# Editing a nanobody against a gamma-butyrobetaine hydroxylase-like domain

A leucine on a surface strand sits at the heart of this binding site, offering a hydrophobic side chain for a partner to cover. It belongs to the target, a gamma-butyrobetaine hydroxylase-like N-terminal domain-containing protein from Bdellovibrionota, of which this sequence may be one domain.

Target sequence: MNVTPTQIGPYSSTEMLVSWNTGEKYAVPYIELRYYCPCASCVDEHTGERTIQRTSISPDIRPTDVQLVGRYAVQIYWSDQHSTGMYHYDRLHELCRKQGRALAQ

Starting nanobody: QVQLVESGGGSVQAGGSLRLSCAASGYTAGIIRTAWFRQAPGKGDERVAVIRTRSGATNYADSVKGRFTISQDNAKNTVYLQMNSLKPEDTALYYCASTSLIGPGLLVFNWGQGTQVTVSS

Here is the predicted structure of the unmutated complex.
């Protein structure tokens, strides 16, 4: 089964709720989602190393929109006007598991 | 809670026109935008056109500007894609998706099954 998000919204002032077609729900810190943005400004495309520092991200970072990019990814627009990261669903799900916390059903 | 059903696909010769429909049912009051996507064989999805429900504002992929028009009839809960001057490269499965805003900030995504468009040269 391909994992797909079914709901996305605020969980707390610092965390995103992500619900999945598997029934899983996660709260994921906005800072972690922003830090792990996959775009070329955040990751050196030649070395694969992350070029952004957590300390450079505003503690008030928040998503301003989430848009579908088809059946495989979403684009998250951030309050620091960063919007170039395309979060493939398998990567977003891994971020949920590794950087977020599972919520009780 | 929202079901989307596409219609209007078919085969047409290059230069022809087709009009696609995306009919929404269920809890439609929360829909804030609807988009048409297409997927050609061996290619990734392309977002073709978007309409915002309340403002009516539209956006188009460069590949279709001037040829395709997205519109809506909110009384019928239906979004249309008028496709003119069709080219063989427009051949694809066309499908609609809607985004609903439920409660404070919660986005819910809904997808249709798609309708095939085939443009022969």
């Amino acid at each position: 089964m391909n994992v797909t998000p079914t709901q996305i919204g605020p969980y707390s002032s610092t965390e995103m709720l992500v619900s999945w077609n598997t029934g899983e729900k996660y709260a994921v810190p906005y800072i972690e989602l922003r830090y792990y943005c996959p775009c070329a400004s955040c990751v050196d495309e030649h070395t694969g190393e992350r070029t952004i520092q957590r300390t450079s991200i505003s503690p008030d970072i928040r998503p301003t929109d989430v848009q579908l990019v088809g059946r495989y990814a979403v684009q998250i627009y951030w309050s620091d006007q960063h919007s170039t990261g395309m979060y493939h669903y398998d990567r977003l799900h891994e971020l949920c598991r590794k950087q977020g916390r599972a919520l009780a059903q | 809670q929202v079901q989307l059903v596409e219609s209007g696909g078919g085969s047409v010769q290059a230069g022809g026109s087709l009009r696609l429909s995306c009919a929404a049912s269920g809890y439609t009051a929360g829909i804030i935008r609807t988009a048409w996507f297409r997927q050609a064989p061996g290619k990734g999805d392309e977002r073709v056109a978007v309409i915002r429900t309340r403002s009516g504002a539209t956006n188009y992929a460069d590949s279709v500007k001037g040829r395709f028009t997205i519109s809506q009839d909110n009384a019928k809960n239906t979004v249309y894609l008028q496709m003119n001057s069709l080219k063989p490269e427009d051949t694809a499965l066309y499908y609609c998706a809607s985004t609903s805003l439920i409660g404070p900030g919660l986005l819910v995504f809904n997808w249709g099954q798609g309708t095939q468009v085939t443009v022969s040269s």

All structures and binding effects here are computed rather than measured. Numbering runs sequentially along each chain and follows no antibody scheme.

The nanobody's third binding loop, CDR3, lies along the target strand containing Gln7 and Ile8. Binder Phe37, Phe109 and Trp111 surround the central leucine, target Leu68, while binder Arg33 in CDR1 pairs with target Asp65. Framework residues also meet the target loop at Arg71. Each round edits the parent sequence, meaning the best design so far, and is judged against it.

## Round 1: L107Y

Binder Leu107, in CDR3, shares a backbone hydrogen bond with target Ile8 and rests against target Val66. Changing it to tyrosine is predicted to strengthen binding, and the edit is kept.

Tyr107 retains both contacts, lies against target Asp65 and hydrogen-bonds to the backbone of target Thr64. Binder Phe109 also gains contact with target Thr6. A ring tipped with a hydroxyl probably suits this boundary between hydrophobic and polar surface.

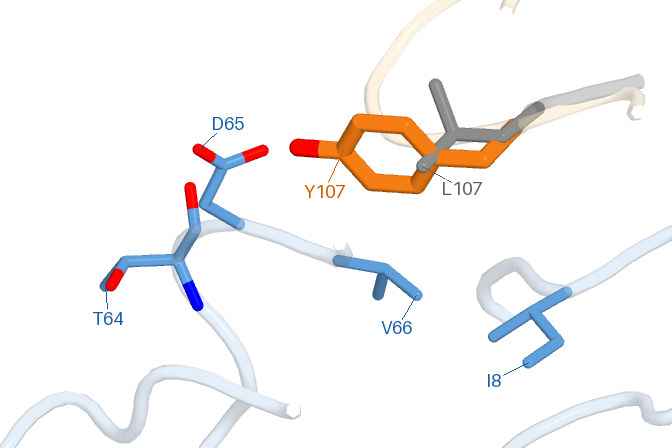
L107Y, with the old side chain gray, the new one orange, and target Ile8, Thr64, Asp65 and Val66 blue. Throughout, dashed lines are the polar contacts of just the one model drawn; the text counts only contacts that most of the models share.

## Round 2: R33K/F109N

Binder Arg33 forms a salt bridge with target Asp65 and a hydrogen bond to the target backbone at Val66. In CDR3, Phe109 pairs its backbone with target Thr6 and touches target Thr6, Ile8, Val66 and Leu68. With lysine and asparagine in their places, the predicted effect is strongly negative.

No reliable binding arrangement emerges. Lysine's shorter reach, the loss of the hydrophobic ring, or both could be responsible.

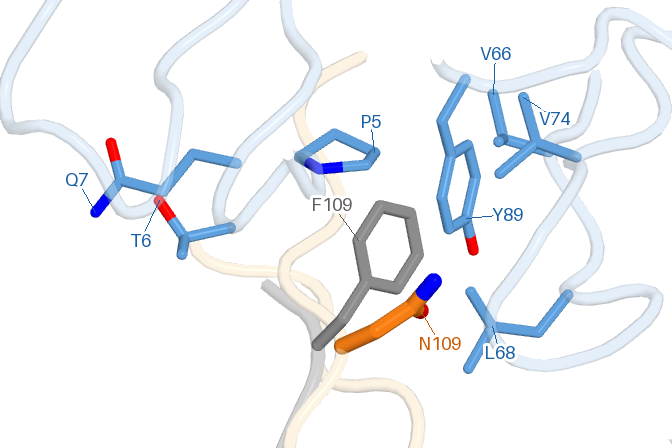
F109N laid onto the parent's pose, near target Thr6, Val66 and Leu68.

## Round 3: Y107R

Arginine replaces binder Tyr107, which contacts target Ile8, Thr64, Asp65 and Val66. This is expected to hurt binding badly.

The nanobody cannot be placed with confidence. Although an acidic target residue is nearby, a flexible, charged side chain seems a poor substitute for a ring covering target Val66.

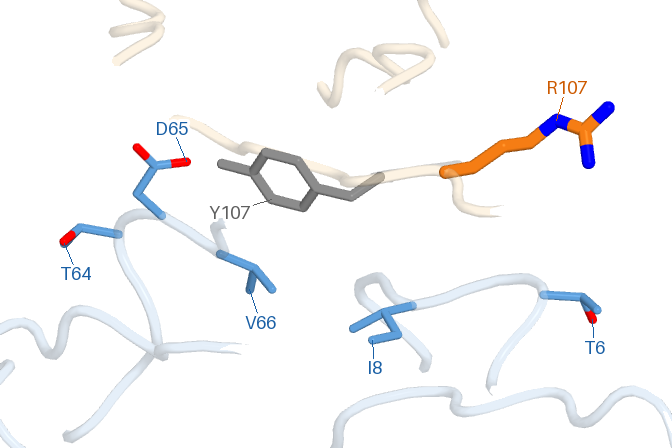
Y107R beside target Ile8, Thr64, Asp65 and Val66.

## Round 4: L106W

Binder Leu106, in CDR3, only brushes the target strand from Gln7 to Pro10. Tryptophan here is predicted to weaken binding.

Trp106 settles against target Gly9, Pro10 and Leu17, while binder Tyr107 loses its hydrogen bond to target Thr64. The double ring may be too bulky to fit without shifting the loop, though the contacts alone do not explain the result.

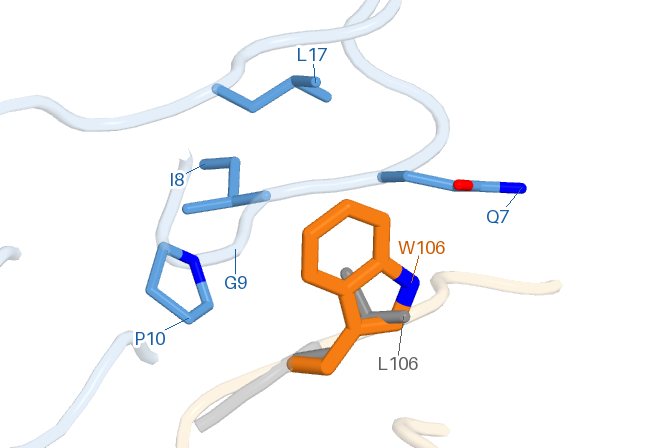
L106W with target Gly9, Pro10 and Leu17.

## Round 5: L106I/F109G

Binder Leu106, loosely beside that strand, becomes isoleucine, and Phe109, seated on target Thr6, Ile8, Val66 and Leu68, becomes glycine. The pair is predicted to diminish binding sharply.

Ile106 meets target Gln7, but Gly109 hardly reaches the target. Binder Arg47 and Tyr107 also lose hydrogen bonds to the target backbone at Leu68 and Thr64. The gap left by the ring is the likelier cause, although neither edit is tested alone.

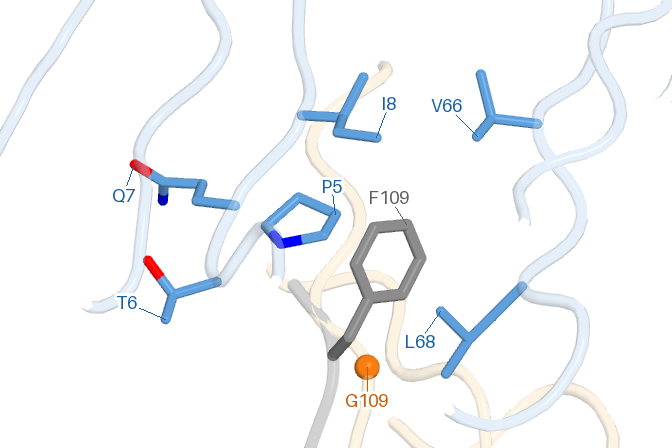
F109G amid target Thr6, Ile8, Val66 and Leu68.

## Round 6: G105F/Y107V

Phenylalanine replaces binder Gly105, a CDR3 residue that skims target Ile8, Gly9 and Pro10. Valine replaces Tyr107, whose side chain spans target Thr64 to Val66. The predicted effect is negative and large.

There is no trustworthy pose to inspect. Valine is probably too short to do tyrosine's job, but the new bulk at 105 could contribute.

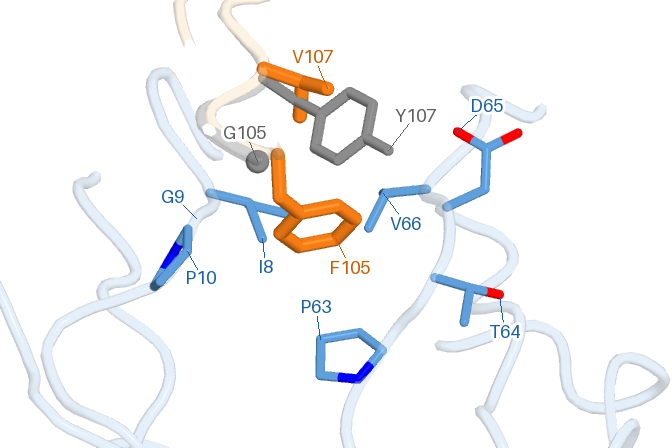
G105F/Y107V near target Ile8, Pro10, Thr64 and Val66.

## Round 7: A97L/G105R

Binder Ala97, at the base of CDR3, grazes target Leu68, and Gly105 lies lightly along target Ile8 to Pro10. Making them leucine and arginine is expected to hurt considerably.

Leu97 reaches target Leu68, but binder Phe37 and Arg47 lose their contacts with it, which suggests crowding. Arg105 touches target Pro10 and comes close to target Arg62, where like charges may repel. Either problem could account for the result.

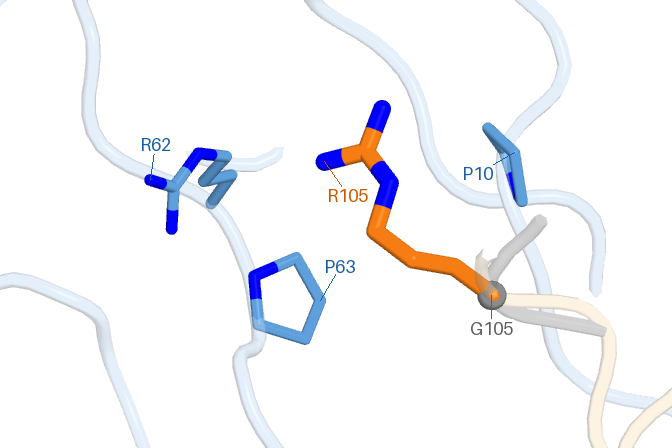
G105R with target Pro10, Arg62 and Pro63.

## Round 8: R33Y/Y107D

Binder Arg33 and Tyr107, which both engage target Asp65 and Val66, become tyrosine and aspartate. These edits are predicted to weaken binding greatly.

The modelled complex is too uncertain to read. Chemically, the pair removes the positive partner of target Asp65 and puts a negative charge near it, a plausible source of trouble.

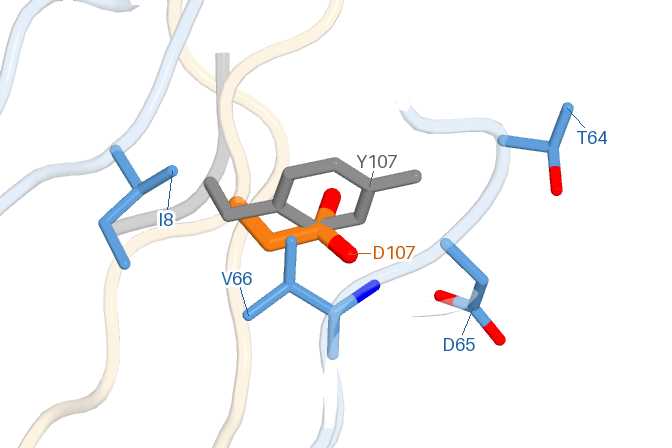
Y107D laid onto the parent's pose, beside target Thr64, Asp65 and Val66.

## Round 9: L106M/V108E

Methionine replaces binder Leu106, in faint contact with target Gln7 to Pro10, and glutamate replaces CDR3's Val108, which leans on target Gln7. Together they are predicted to boost binding, and both join the parent sequence.

Met106 lies against target Gly9 and Leu17. Glu108 keeps the contact with target Gln7 and adds a hydrogen bond to it. Binder Tyr107 gives up its bond to target Thr64 and its packing against Asp65, so those appear dispensable. A flexible hydrophobic chain and a polar partner for glutamine may both help, but their shares cannot be separated.

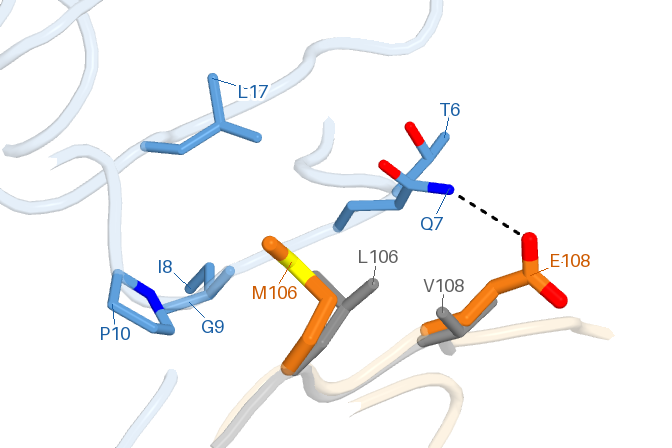
L106M/V108E along target Gln7, Gly9 and Leu17.

## Round 10: I102L/F109L

Leucine goes into two CDR3 positions: Ile102, which just reaches target Gln7, and Phe109, which covers target Thr6, Ile8 and Leu68. A strongly negative effect is predicted.

Leu102 remains peripheral. Leu109 keeps the backbone bond and touches target Pro5, Ile8 and Leu68. Binder Tyr95 and Trp111 gain contacts, while Glu108 loses its hydrogen bond to target Gln7. That loss may matter, or leucine may fill the space less well than a flat ring.

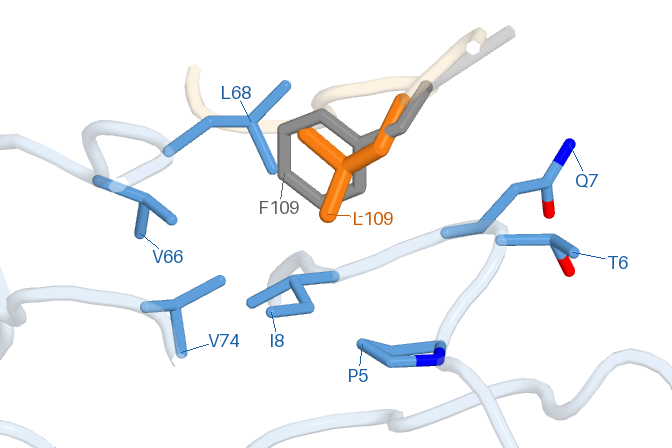
F109L among target Pro5, Thr6, Ile8 and Leu68.

## Round 11: G105P

Binder Gly105, still only skimming target Ile8 to Pro10, becomes proline. The edit is predicted to diminish binding.

Pro105 does make contact with target Pro10. Proline also restricts the backbone, however, and strain in the loop may outweigh that gain.

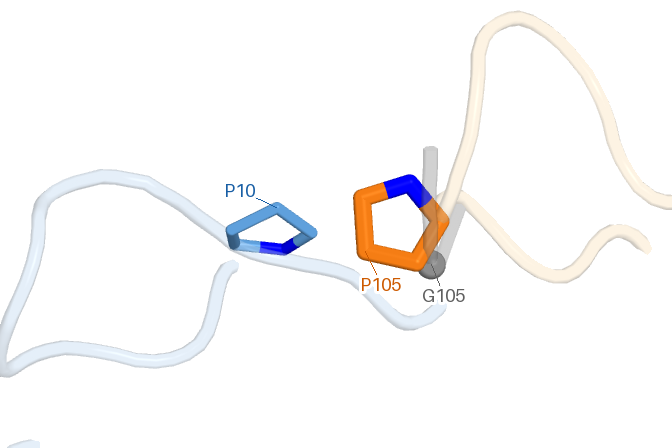
G105P next to target Pro10.

## Round 12: R33M/F109N

Methionine replaces binder Arg33, the salt-bridge partner of target Asp65, and asparagine replaces Phe109 over target Ile8 and Leu68. The combination is expected to hurt severely.

As in round 2, no dependable pose results. Methionine cannot form the salt bridge, but both rounds include F109N, so the cost of losing arginine alone remains unknown.

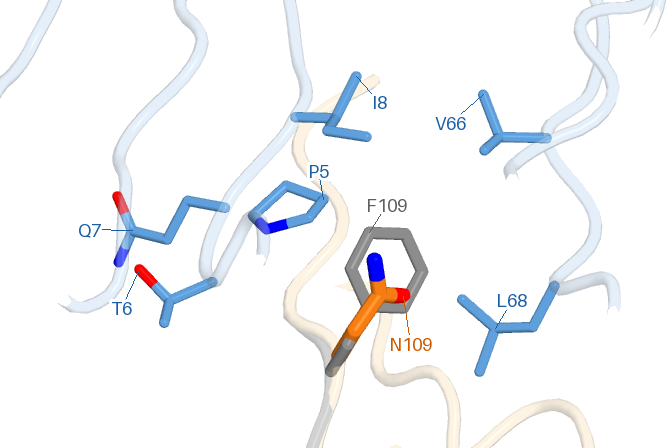
F109N with target Thr6, Ile8, Val66 and Leu68.

## Round 13: Y107V/F109Y

In the present parent sequence, Tyr107 hydrogen-bonds to target Asp65 and rests on Val66, while binder Phe109 covers target Thr6, Ile8 and Leu68. Substituting valine and tyrosine, respectively, is predicted to weaken binding substantially.

Both keep their backbone pairing, but Val107 touches only target Ile8. Tyr109 stays on target Ile8 and Leu68 and hydrogen-bonds to the target backbone at Val66, where binder Arg33 loses its own bond. The new hydroxyl may compete with arginine, and valine may leave too much surface uncovered.

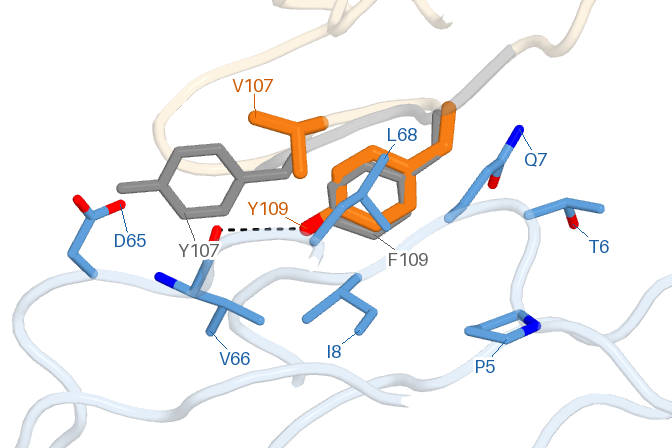
Y107V/F109Y near target Ile8, Asp65, Val66 and Leu68.

## Round 14: G105I/E108N

Binder Gly105, close to target Pro10, becomes isoleucine, and Glu108, hydrogen-bonded to target Gln7, becomes asparagine. The predicted effect is very negative.

Without a credible pose, the reason is uncertain. Isoleucine branches close to the backbone and may distort the loop, while asparagine may fall short of target Gln7.

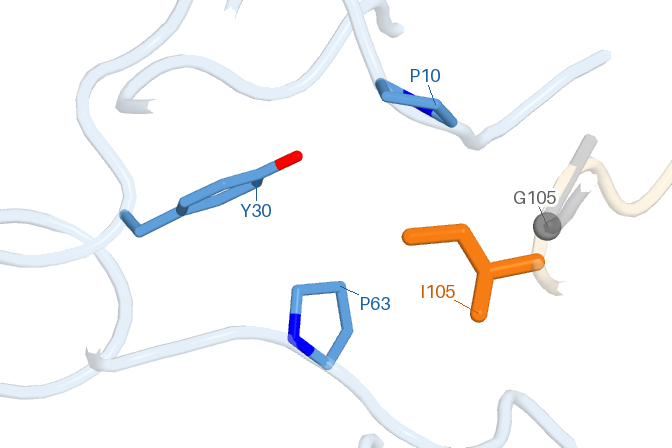
G105I with target Pro10, Tyr30 and Pro63.

## Round 15: T99L/I102T

In CDR3, Thr99 has only a glancing contact with target Leu68, as Ile102 does with target Gln7. Changing them to leucine and threonine is predicted to diminish binding greatly.

Leu99 merely brushes target Val66, Thr102 has no consistent target contact, and binder Met106 gains one with target Gln7. These small shifts do not explain the outcome. The original residues may support the loop's shape.

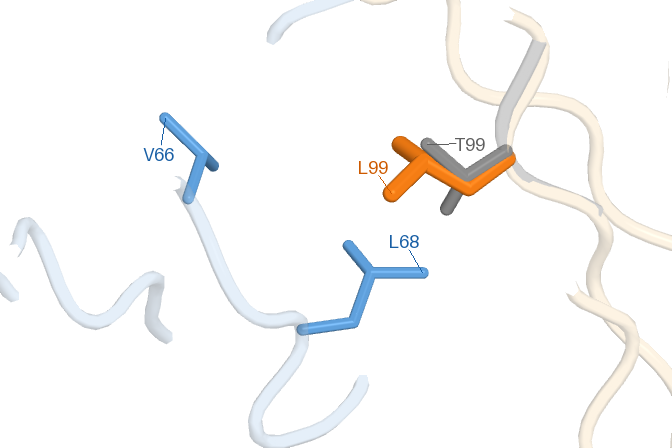
T99L near target Val66 and Leu68.

## Round 16: F109W

Tryptophan replaces binder Phe109 on target Thr6, Ile8 and Leu68. This single edit is expected to hurt a great deal.

Trp109 preserves those contacts and the backbone bond, and also reaches target Gln7 and Val66, so no lost contact accounts for the result. The larger ring probably fits poorly in a space that suits phenylalanine.

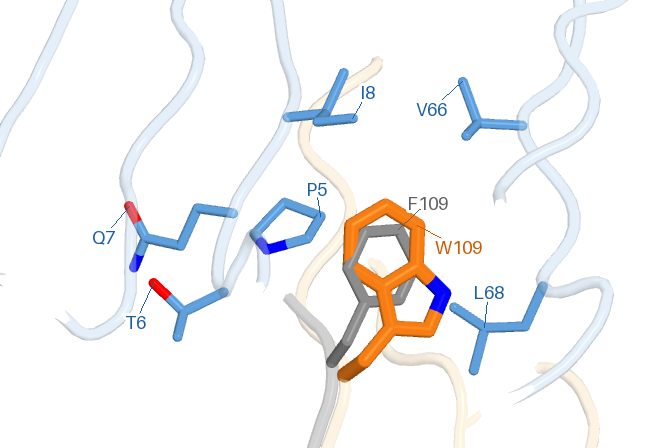
F109W against target Thr6, Gln7, Ile8, Val66 and Leu68.

## Round 17: G105Y/M106F

Tyrosine replaces binder Gly105, which scarcely meets target Ile8 to Pro10, and phenylalanine replaces Met106, which rests on target Gly9 and Leu17. The predicted effect is positive, and both edits are kept.

Tyr105 lies against target Thr64, while Phe106 covers target Gln7, Gly9 and Pro10. The target's glycine leaves an open patch that may suit a flat ring, and tyrosine extends the loop's reach. Neither edit can be credited alone.

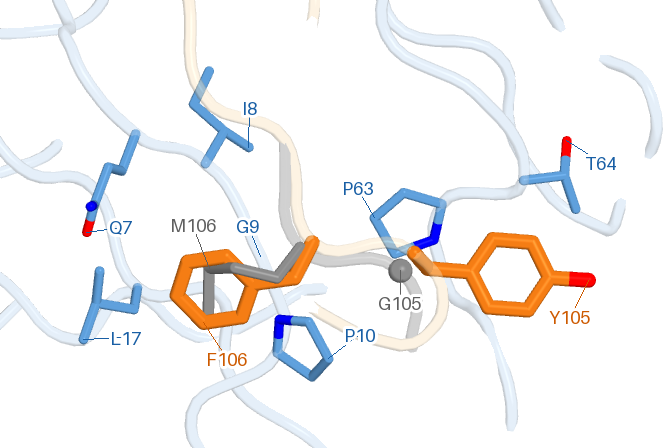
G105Y/M106F with target Gln7, Gly9, Pro10 and Thr64.

## What this target wants from a binder

The best design carries G105Y/L106F/L107Y/V108E relative to the start, a combination predicted to strengthen binding greatly, and its interface is modelled with confidence.

Final sequence: QVQLVESGGGSVQAGGSLRLSCAASGYTAGIIRTAWFRQAPGKGDERVAVIRTRSGATNYADSVKGRFTISQDNAKNTVYLQMNSLKPEDTALYYCASTSLIGPYFYEFNWGQGTQVTVSS

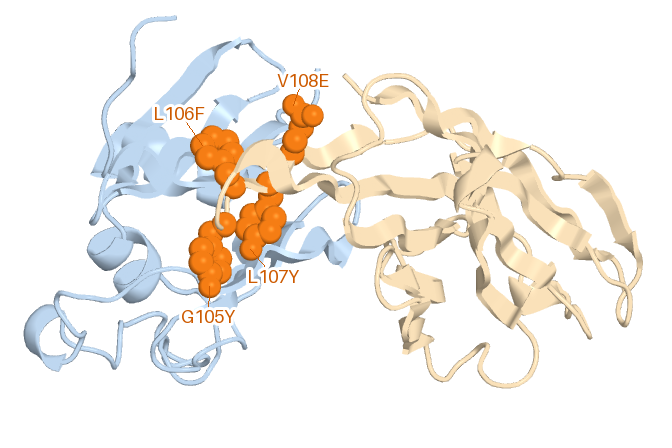
The final complex, with the target pale blue, the binder pale orange and the side chains that differ from the start as orange spheres.

The predictions favor a CDR3 that pairs its backbone with the target strand, binder 107 with target Ile8 and binder 109 with target Thr6. Position 109 prefers phenylalanine over target Ile8, Val66 and Leu68. Every design replacing it is predicted to bind much more weakly, although only tryptophan is tested alone. Position 107 prefers tyrosine, the only gain traced to a single edit.

Around these, the predictions favor tyrosine at 105, phenylalanine at 106 and glutamate at 108 facing target Gln7, each supported by paired edits. The favored designs all retain binder Arg33 opposite target Asp65, along with a framework surface of Phe37, Asp45, Arg47, Tyr95 and Trp111 against target Gln67 to Tyr72.

The predictions argue against tryptophan at binder 106 or 109, proline at 105 and arginine at 107. Less directly, they discourage placing like charges near target Arg62 or Asp65, crowding target Leu68, and treating binder Thr99 and Ile102 as free to change. At this site they appear to reward side chains of the right size and shape more than added contact for its own sake.